Nanobody design against a halobacterial output domain

The target is a halobacterial output domain-containing protein from Halococcoides cellulosivorans, and the sequence used may represent just one domain of it. The site combines a stretch of β-strand with neighbouring helices and loops, and mixes small and aliphatic side chains with polar and charged ones. All structures and outcomes described here are predictions from a model, and none has been checked by experiment.

Target sequence: MAPSTAVVETVAYATDRDPTTLDPLYEAIDPDALDRLIRSSADRSAEAVVRFSYLDCTITVRADGTVVVDR

Starting nanobody: EVQLQASGGGLVQAGGSLRLSCAASGRTISRYVFAWFRQAPGKEREFVTAINGSTGSTSYTDSVKGRFTISRDNAKNTVYLEMNSLKPEDTAVYYCATLMLAKGAIVFLSGAYDYWGQGTQVTVSS

Numbering is sequential along each chain and follows no antibody scheme. The starting nanobody engages the target mainly through CDR3, its third antigen-binding loop. Its Ile106 and Phe108 form backbone hydrogen bonds with target Arg51 and Val49, respectively. Binder Lys103, Val107, Phe108, Leu109 and Ala112 supply packing, while Ser59 in CDR2 hydrogen-bonds to target Arg51. Each step makes changes to the baseline, meaning the best nanobody so far, and is judged against it.

Step 1. The change p.Phe108Asp in CDR3 is predicted to weaken binding severely. In the baseline, Phe108 lies against target Ala48, Val50 and Arg51 while its backbone bonds to Val49. With aspartate, the nanobody has no reliable placement. A short, charged side chain probably cannot replace the ring's cover of this largely nonpolar patch, even with an arginine nearby. Phe108 stays.

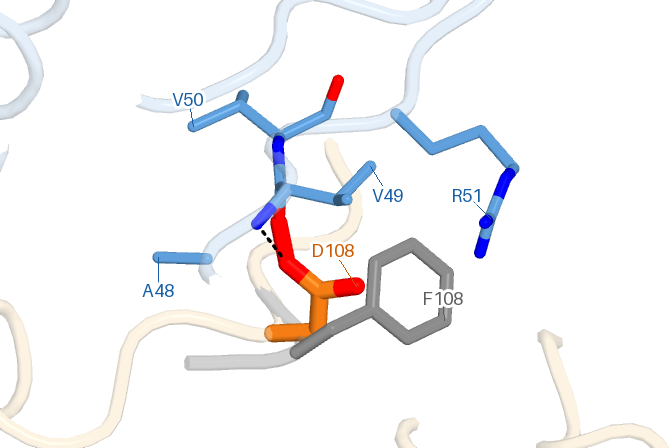
The change p.Phe108Asp, with the old side chain in gray, the new one in orange and target Ala48, Val49, Val50 and Arg51 in blue. Only one of the repeated predictions is pictured each time, with dashes for its possible hydrogen bonds; the text follows the consensus of the predictions, so the two can differ.

Step 2. With p.Ile106Thr and p.Leu109Phe together in CDR3, predicted affinity falls sharply. Beforehand, Ile106 shares a backbone hydrogen bond with target Arg51, and Leu109 rests on target Ser41 and Val49. Afterwards, the arrangement of the complex is uncertain. Threonine offers less nonpolar surface and phenylalanine needs more room, but their effects cannot be separated. Neither is kept.

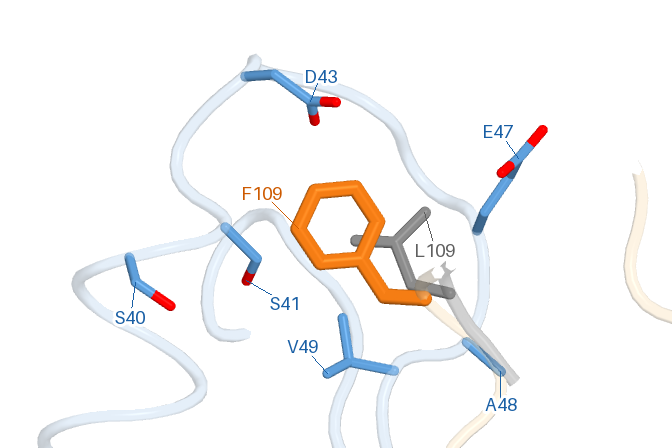
The change p.Leu109Phe among target Ser40, Ser41, Asp43, Glu47, Ala48 and Val49.

Step 3. The same positions receive p.Ile106Asp and p.Leu109His, a pair predicted to be very damaging. No dependable binding mode replaces the old contacts with target Arg51, Ser41 and Val49. A charge beside the paired backbones could be costly to shield from water, or the rigid histidine ring could fit poorly. Either change may be responsible, and both are dropped.

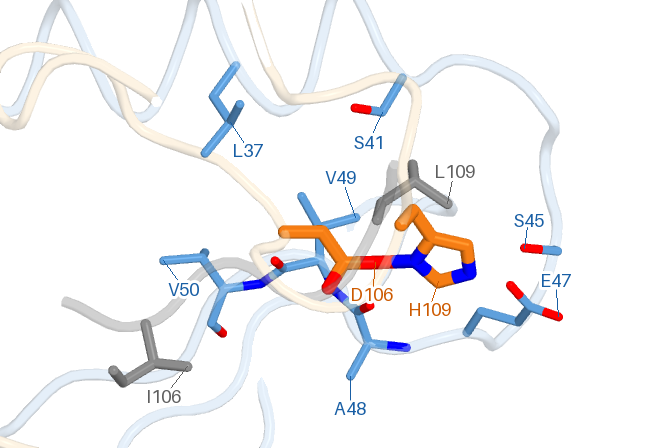
The changes p.Ile106Asp and p.Leu109His laid onto the baseline pose, with target residues including Leu37, Ser41, Val49 and Val50.

Step 4. After p.Ala105Leu in CDR3, the modelled interface deteriorates greatly. Alanine lightly brushes target Ile29, Val50, Arg51 and Phe52, whereas the leucine variant cannot be positioned with confidence. Light contact with surrounding residues may indicate a tight space that admits a methyl group and little more. Ala105 is retained.

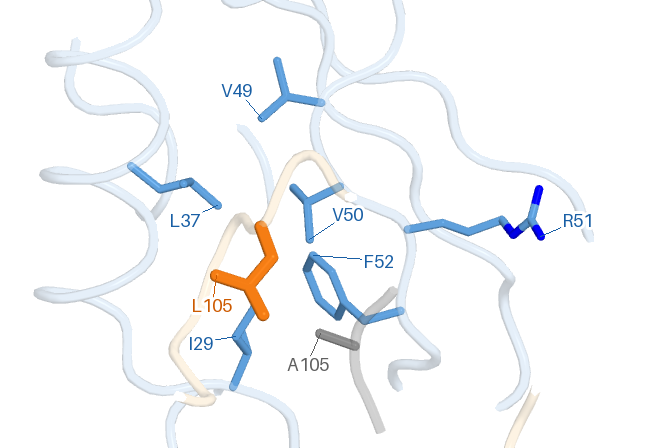
The change p.Ala105Leu on the baseline pose, with target Ile29, Leu37 and Val49 to Phe52.

Step 5. On its own, p.Leu109Gln is predicted to strengthen binding. Leucine packs against target Ser41 and Val49; glutamine keeps the Val49 contact and forms a hydrogen bond to Ser41. Its flexible carbon chain and terminal amide seem to suit a spot where nonpolar surface meets a polar loop residue. Although binder Val107 loses its packing against target Val50, this design becomes the baseline.

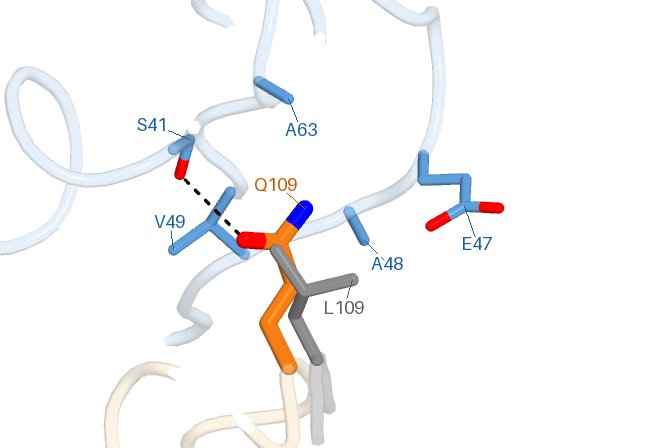
The change p.Leu109Gln beside target Ser41, Glu47, Ala48, Val49 and Ala63.

Step 6. When p.Leu99Met and p.Lys103Thr are combined in CDR3, predicted binding is much reduced. Leu99 only grazes target Leu37 in the baseline, and Lys103 lies against target Ala28. The variant has no well-defined position on the target. Threonine may lack the reach of lysine, or methionine may alter the loop's shape, but the pairing leaves this open. Both are discarded.

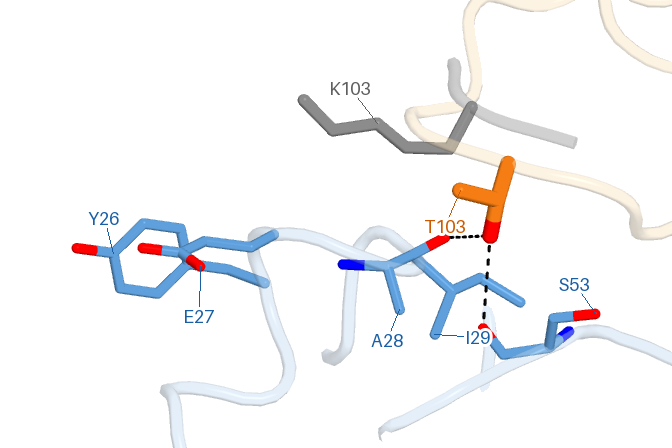
The change p.Lys103Thr near target Tyr26, Glu27, Ala28, Ile29 and Ser53.

Step 7. With p.Arg31Asn in CDR1 and p.Ala102Ser in CDR3, predicted affinity rises. Neither position touches the target consistently, before or after, and binder Leu101 loses its packing against target Ile29. The contacts do not explain the gain, and neither change can be credited alone. Both join Gln109 in the baseline.

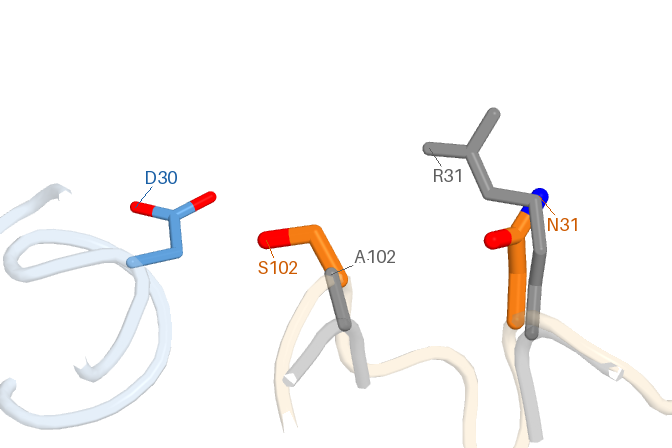
The changes p.Arg31Asn and p.Ala102Ser, shown with target Asp30.

Step 8. The CDR3 change p.Val107Leu is predicted to be highly damaging. In the current baseline, valine sits against Leu37 on a target helix; with leucine, no trustworthy pose emerges. Both side chains are hydrophobic, so shape is the likelier cause. Valine is shorter and branches next to the backbone, which may support the extended conformation needed between binder Ile106 and Phe108. Val107 remains.

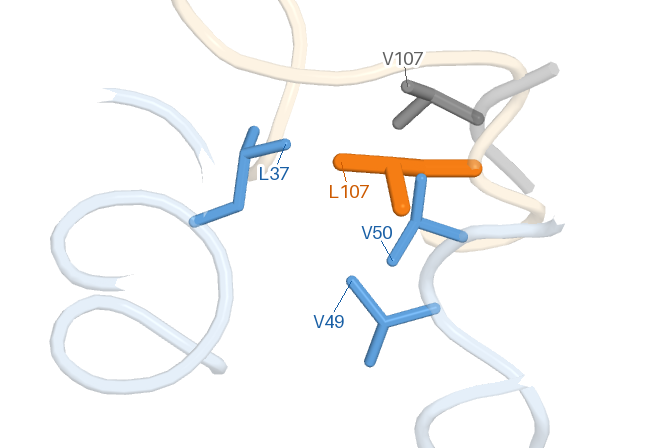
The change p.Val107Leu overlaid on the baseline pose, with target Leu37, Val49 and Val50.

Step 9. Following p.Ile106Tyr, the modelled interface deteriorates markedly. Isoleucine bonds through its backbone to target Arg51, and tyrosine could in principle do the same, yet the variant cannot be placed reliably. The side chain therefore appears to matter even where the contact is made by the main chain. Isoleucine may hold the local geometry in a way a bulky ring does not. The baseline keeps Ile106.

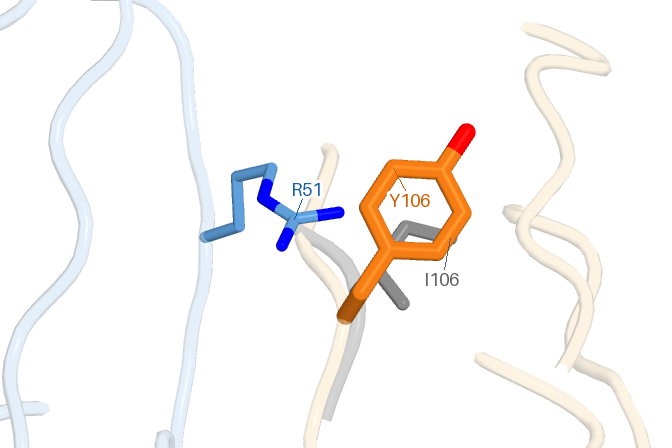
The change p.Ile106Tyr on the baseline pose, beside target Arg51.

Step 10. The change p.Leu101Gln in CDR3 is predicted to weaken binding greatly. Leucine makes only glancing contact with target Ala33 and Leu37, and glutamine makes no lasting contact. An amide may be unwelcome near these nonpolar helix residues, but so small a difference in contacts does not account for so large a loss. The change is rejected.

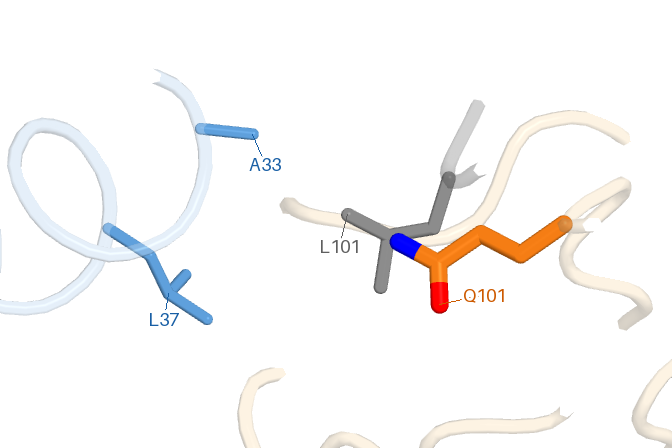
The change p.Leu101Gln with target Ala33 and Leu37.

Step 11. With p.Leu101Gly at the same position, predicted binding is essentially unchanged. The faint contacts with target Ala33 and Leu37 disappear. Elsewhere, binder Ala105 gains packing against target Ile29, and binder Lys103 loses it against target Glu27. Since the side chain can be removed, glutamine's penalty probably comes from what it introduces more than from the absence of leucine. The baseline retains Leu101.

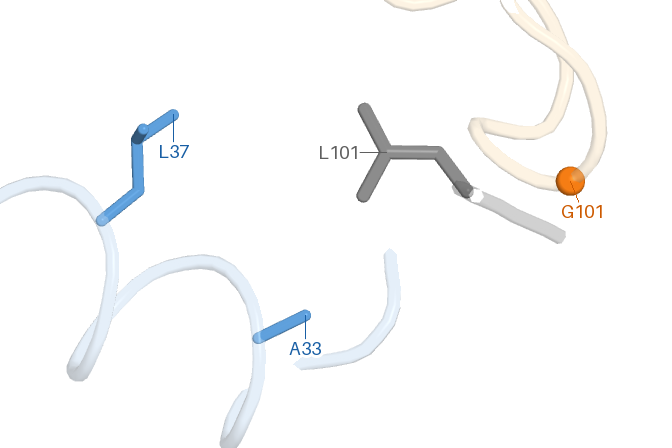
The change p.Leu101Gly with target Ala33 and Leu37.

Step 12. Predicted affinity after p.Lys103His falls steeply. Lysine rests against target Glu27 and Ala28, where its length and positive charge plausibly suit the acidic neighbour. The variant adopts a different pose, with histidine against target Met1 and Ala6 and hydrogen-bonded to Thr10. These new contacts belong to another, less favorable arrangement and should not be read as additions to the existing interface. Lys103 stays.

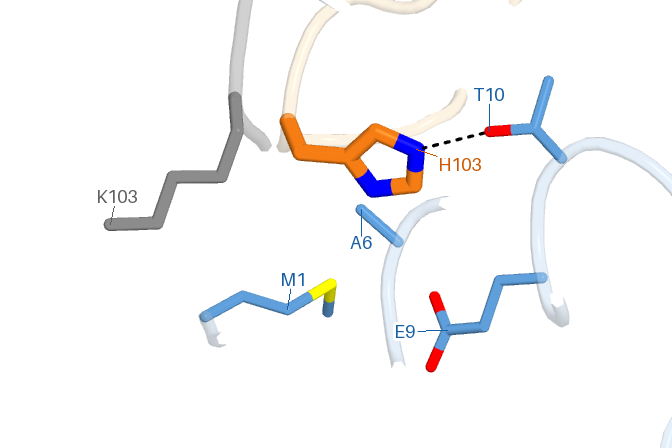
The change p.Lys103His, with the earlier binder laid onto the variant's pose near target Met1, Ala6, Glu9 and Thr10.

Step 13. The change p.Phe108Ser is predicted to be severely damaging. In this baseline, Phe108 packs along target Ala48, Val49, Val50 and Arg51 and keeps its backbone bond to Val49. Serine leaves the binding mode unresolved. Because a small neutral residue fares badly here, as aspartate does, loss of the large nonpolar ring is a better explanation than charge alone. Phe108 is kept.

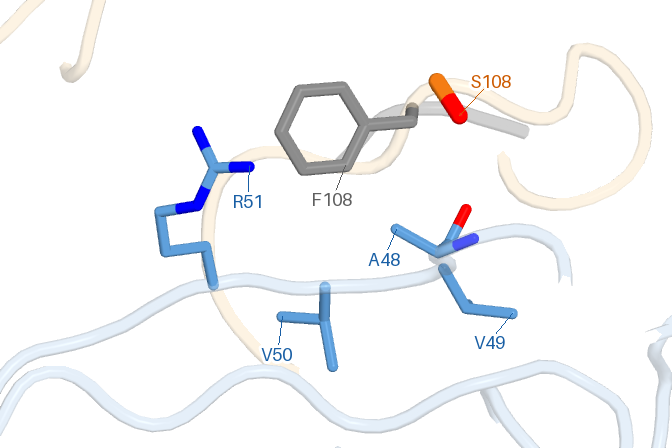
The change p.Phe108Ser laid onto the baseline pose, with target Ala48 to Arg51.

Step 14. Combining p.Lys103Asp with p.Ile106Tyr leaves predicted binding greatly reduced. The baseline has Lys103 against target Glu27 and Ala28 and Ile106 bonded to target Arg51, while the variant has no convincing placement. Aspartate could be repelled by Glu27, but Tyr106 alone causes a large loss in step 9, so this result says little about aspartate itself. Neither change goes forward.

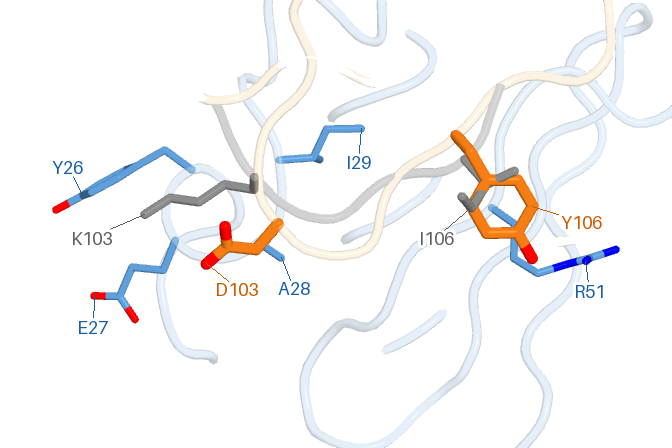
The changes p.Lys103Asp and p.Ile106Tyr on the baseline pose, with target Tyr26 to Ile29 and Arg51.

Step 15. With p.Ser102Trp in CDR3, the modelled interface deteriorates substantially. Serine has no persistent target contact, whereas tryptophan lies against target Ile29, Ala33, Leu34 and Leu37. Binder Val107 also regains target Val50, but binder Lys103 loses both Glu27 and Ala28. Fitting the large indole into this hydrophobic patch may shift the loop at a cost that outweighs the new packing. Ser102 remains.

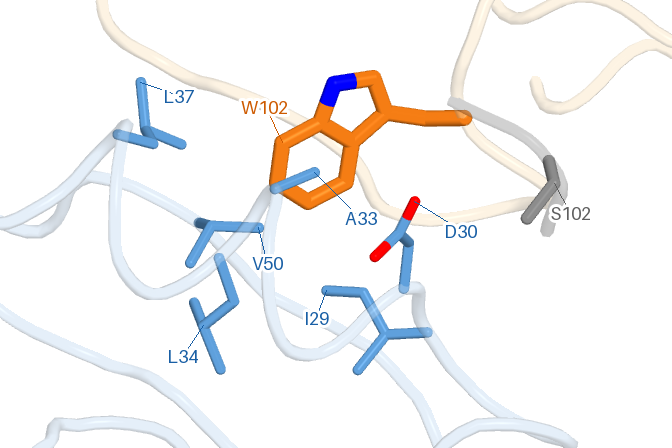
The change p.Ser102Trp among target Ile29, Asp30, Ala33, Leu34, Leu37 and Val50.

Step 16. At the start of CDR3, p.Leu99Phe is predicted to weaken binding drastically. Leucine has just a marginal contact with target Leu37, yet phenylalanine leaves the complex without a dependable pose. That contact alone explains little. One possibility, also compatible with the methionine variant in step 6, is that leucine helps shape the base of the loop. The baseline keeps Leu99.

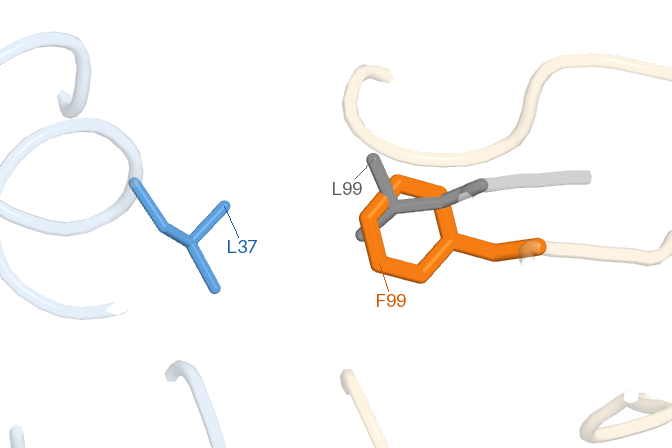
The change p.Leu99Phe overlaid on the baseline pose, with target Leu37.

Step 17. After p.Asn52Ser in CDR2, the modelled interface improves. Neither asparagine nor serine contacts the target steadily, but binder Ala105 gains packing against target Ile29. The smaller side chain may let CDR3 settle differently. The same contact appears in step 11 without a net benefit, however, so it is at most a partial explanation. Ser52 enters the baseline.

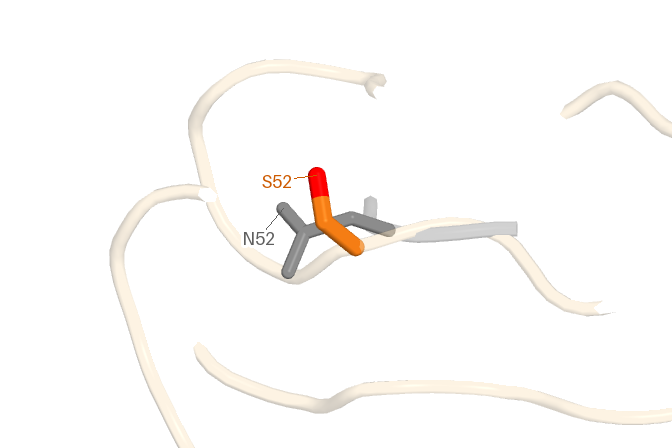
The change p.Asn52Ser, with no target residue near enough to be drawn.

The best design overall is the one from step 17, carrying p.Arg31Asn, p.Asn52Ser, p.Ala102Ser and p.Leu109Gln. Its predicted binding is greatly improved over the starting nanobody, and its interface is modelled with confidence.

Final nanobody: EVQLQASGGGLVQAGGSLRLSCAASGRTISNYVFAWFRQAPGKEREFVTAISGSTGSTSYTDSVKGRFTISRDNAKNTVYLEMNSLKPEDTAVYYCATLMLSKGAIVFQSGAYDYWGQGTQVTVSS

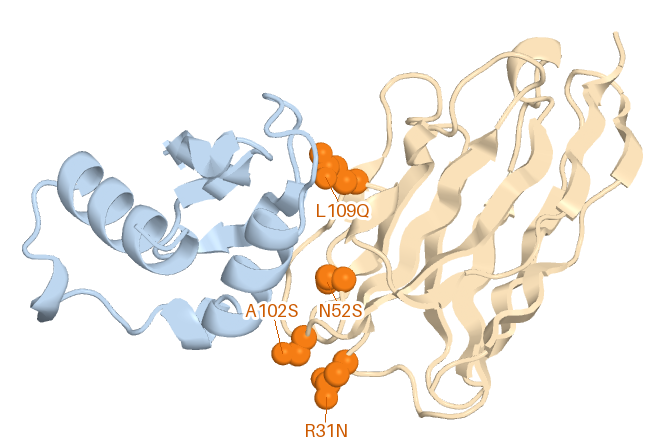
The whole final complex, with the target in pale blue, the binder in pale orange and side chains that differ from the start as orange spheres.

The predictions favor a binder whose CDR3 pairs with the target strand, with backbone hydrogen bonds from binder Ile106 to target Arg51 and from binder Phe108 to target Val49. Binder position 108 appears to need a large nonpolar side chain, here phenylalanine, to cover target Ala48, Val50 and Arg51. Isoleucine is the best-supported choice at 106. At 109, glutamine is preferred to leucine, probably because it can both pack against target Val49 and hydrogen-bond to Ser41.

On the helical side of the site, the predictions favor the binder's long Lys103 against target Ala28 and its small Ala105 against target Ile29. Binder Leu101 also meets Ile29 in the final model, although glycine is tolerated there in an earlier baseline. Val107 and Leu99 are worth preserving in the nanobody, as are the modestly sized polar residues Ser52 and, as a pair, Asn31 and Ser102, none of which needs to show steady target contact to be part of a better design.

The predictions argue against small polar residues at binder position 108, glutamine at 101, histidine at 103, and the bulkier replacements tried at 99, 102, 105, 106 and 107. On this target, they favor preserving the fit of CDR3 over enlarging its side chains to gain hydrophobic contact.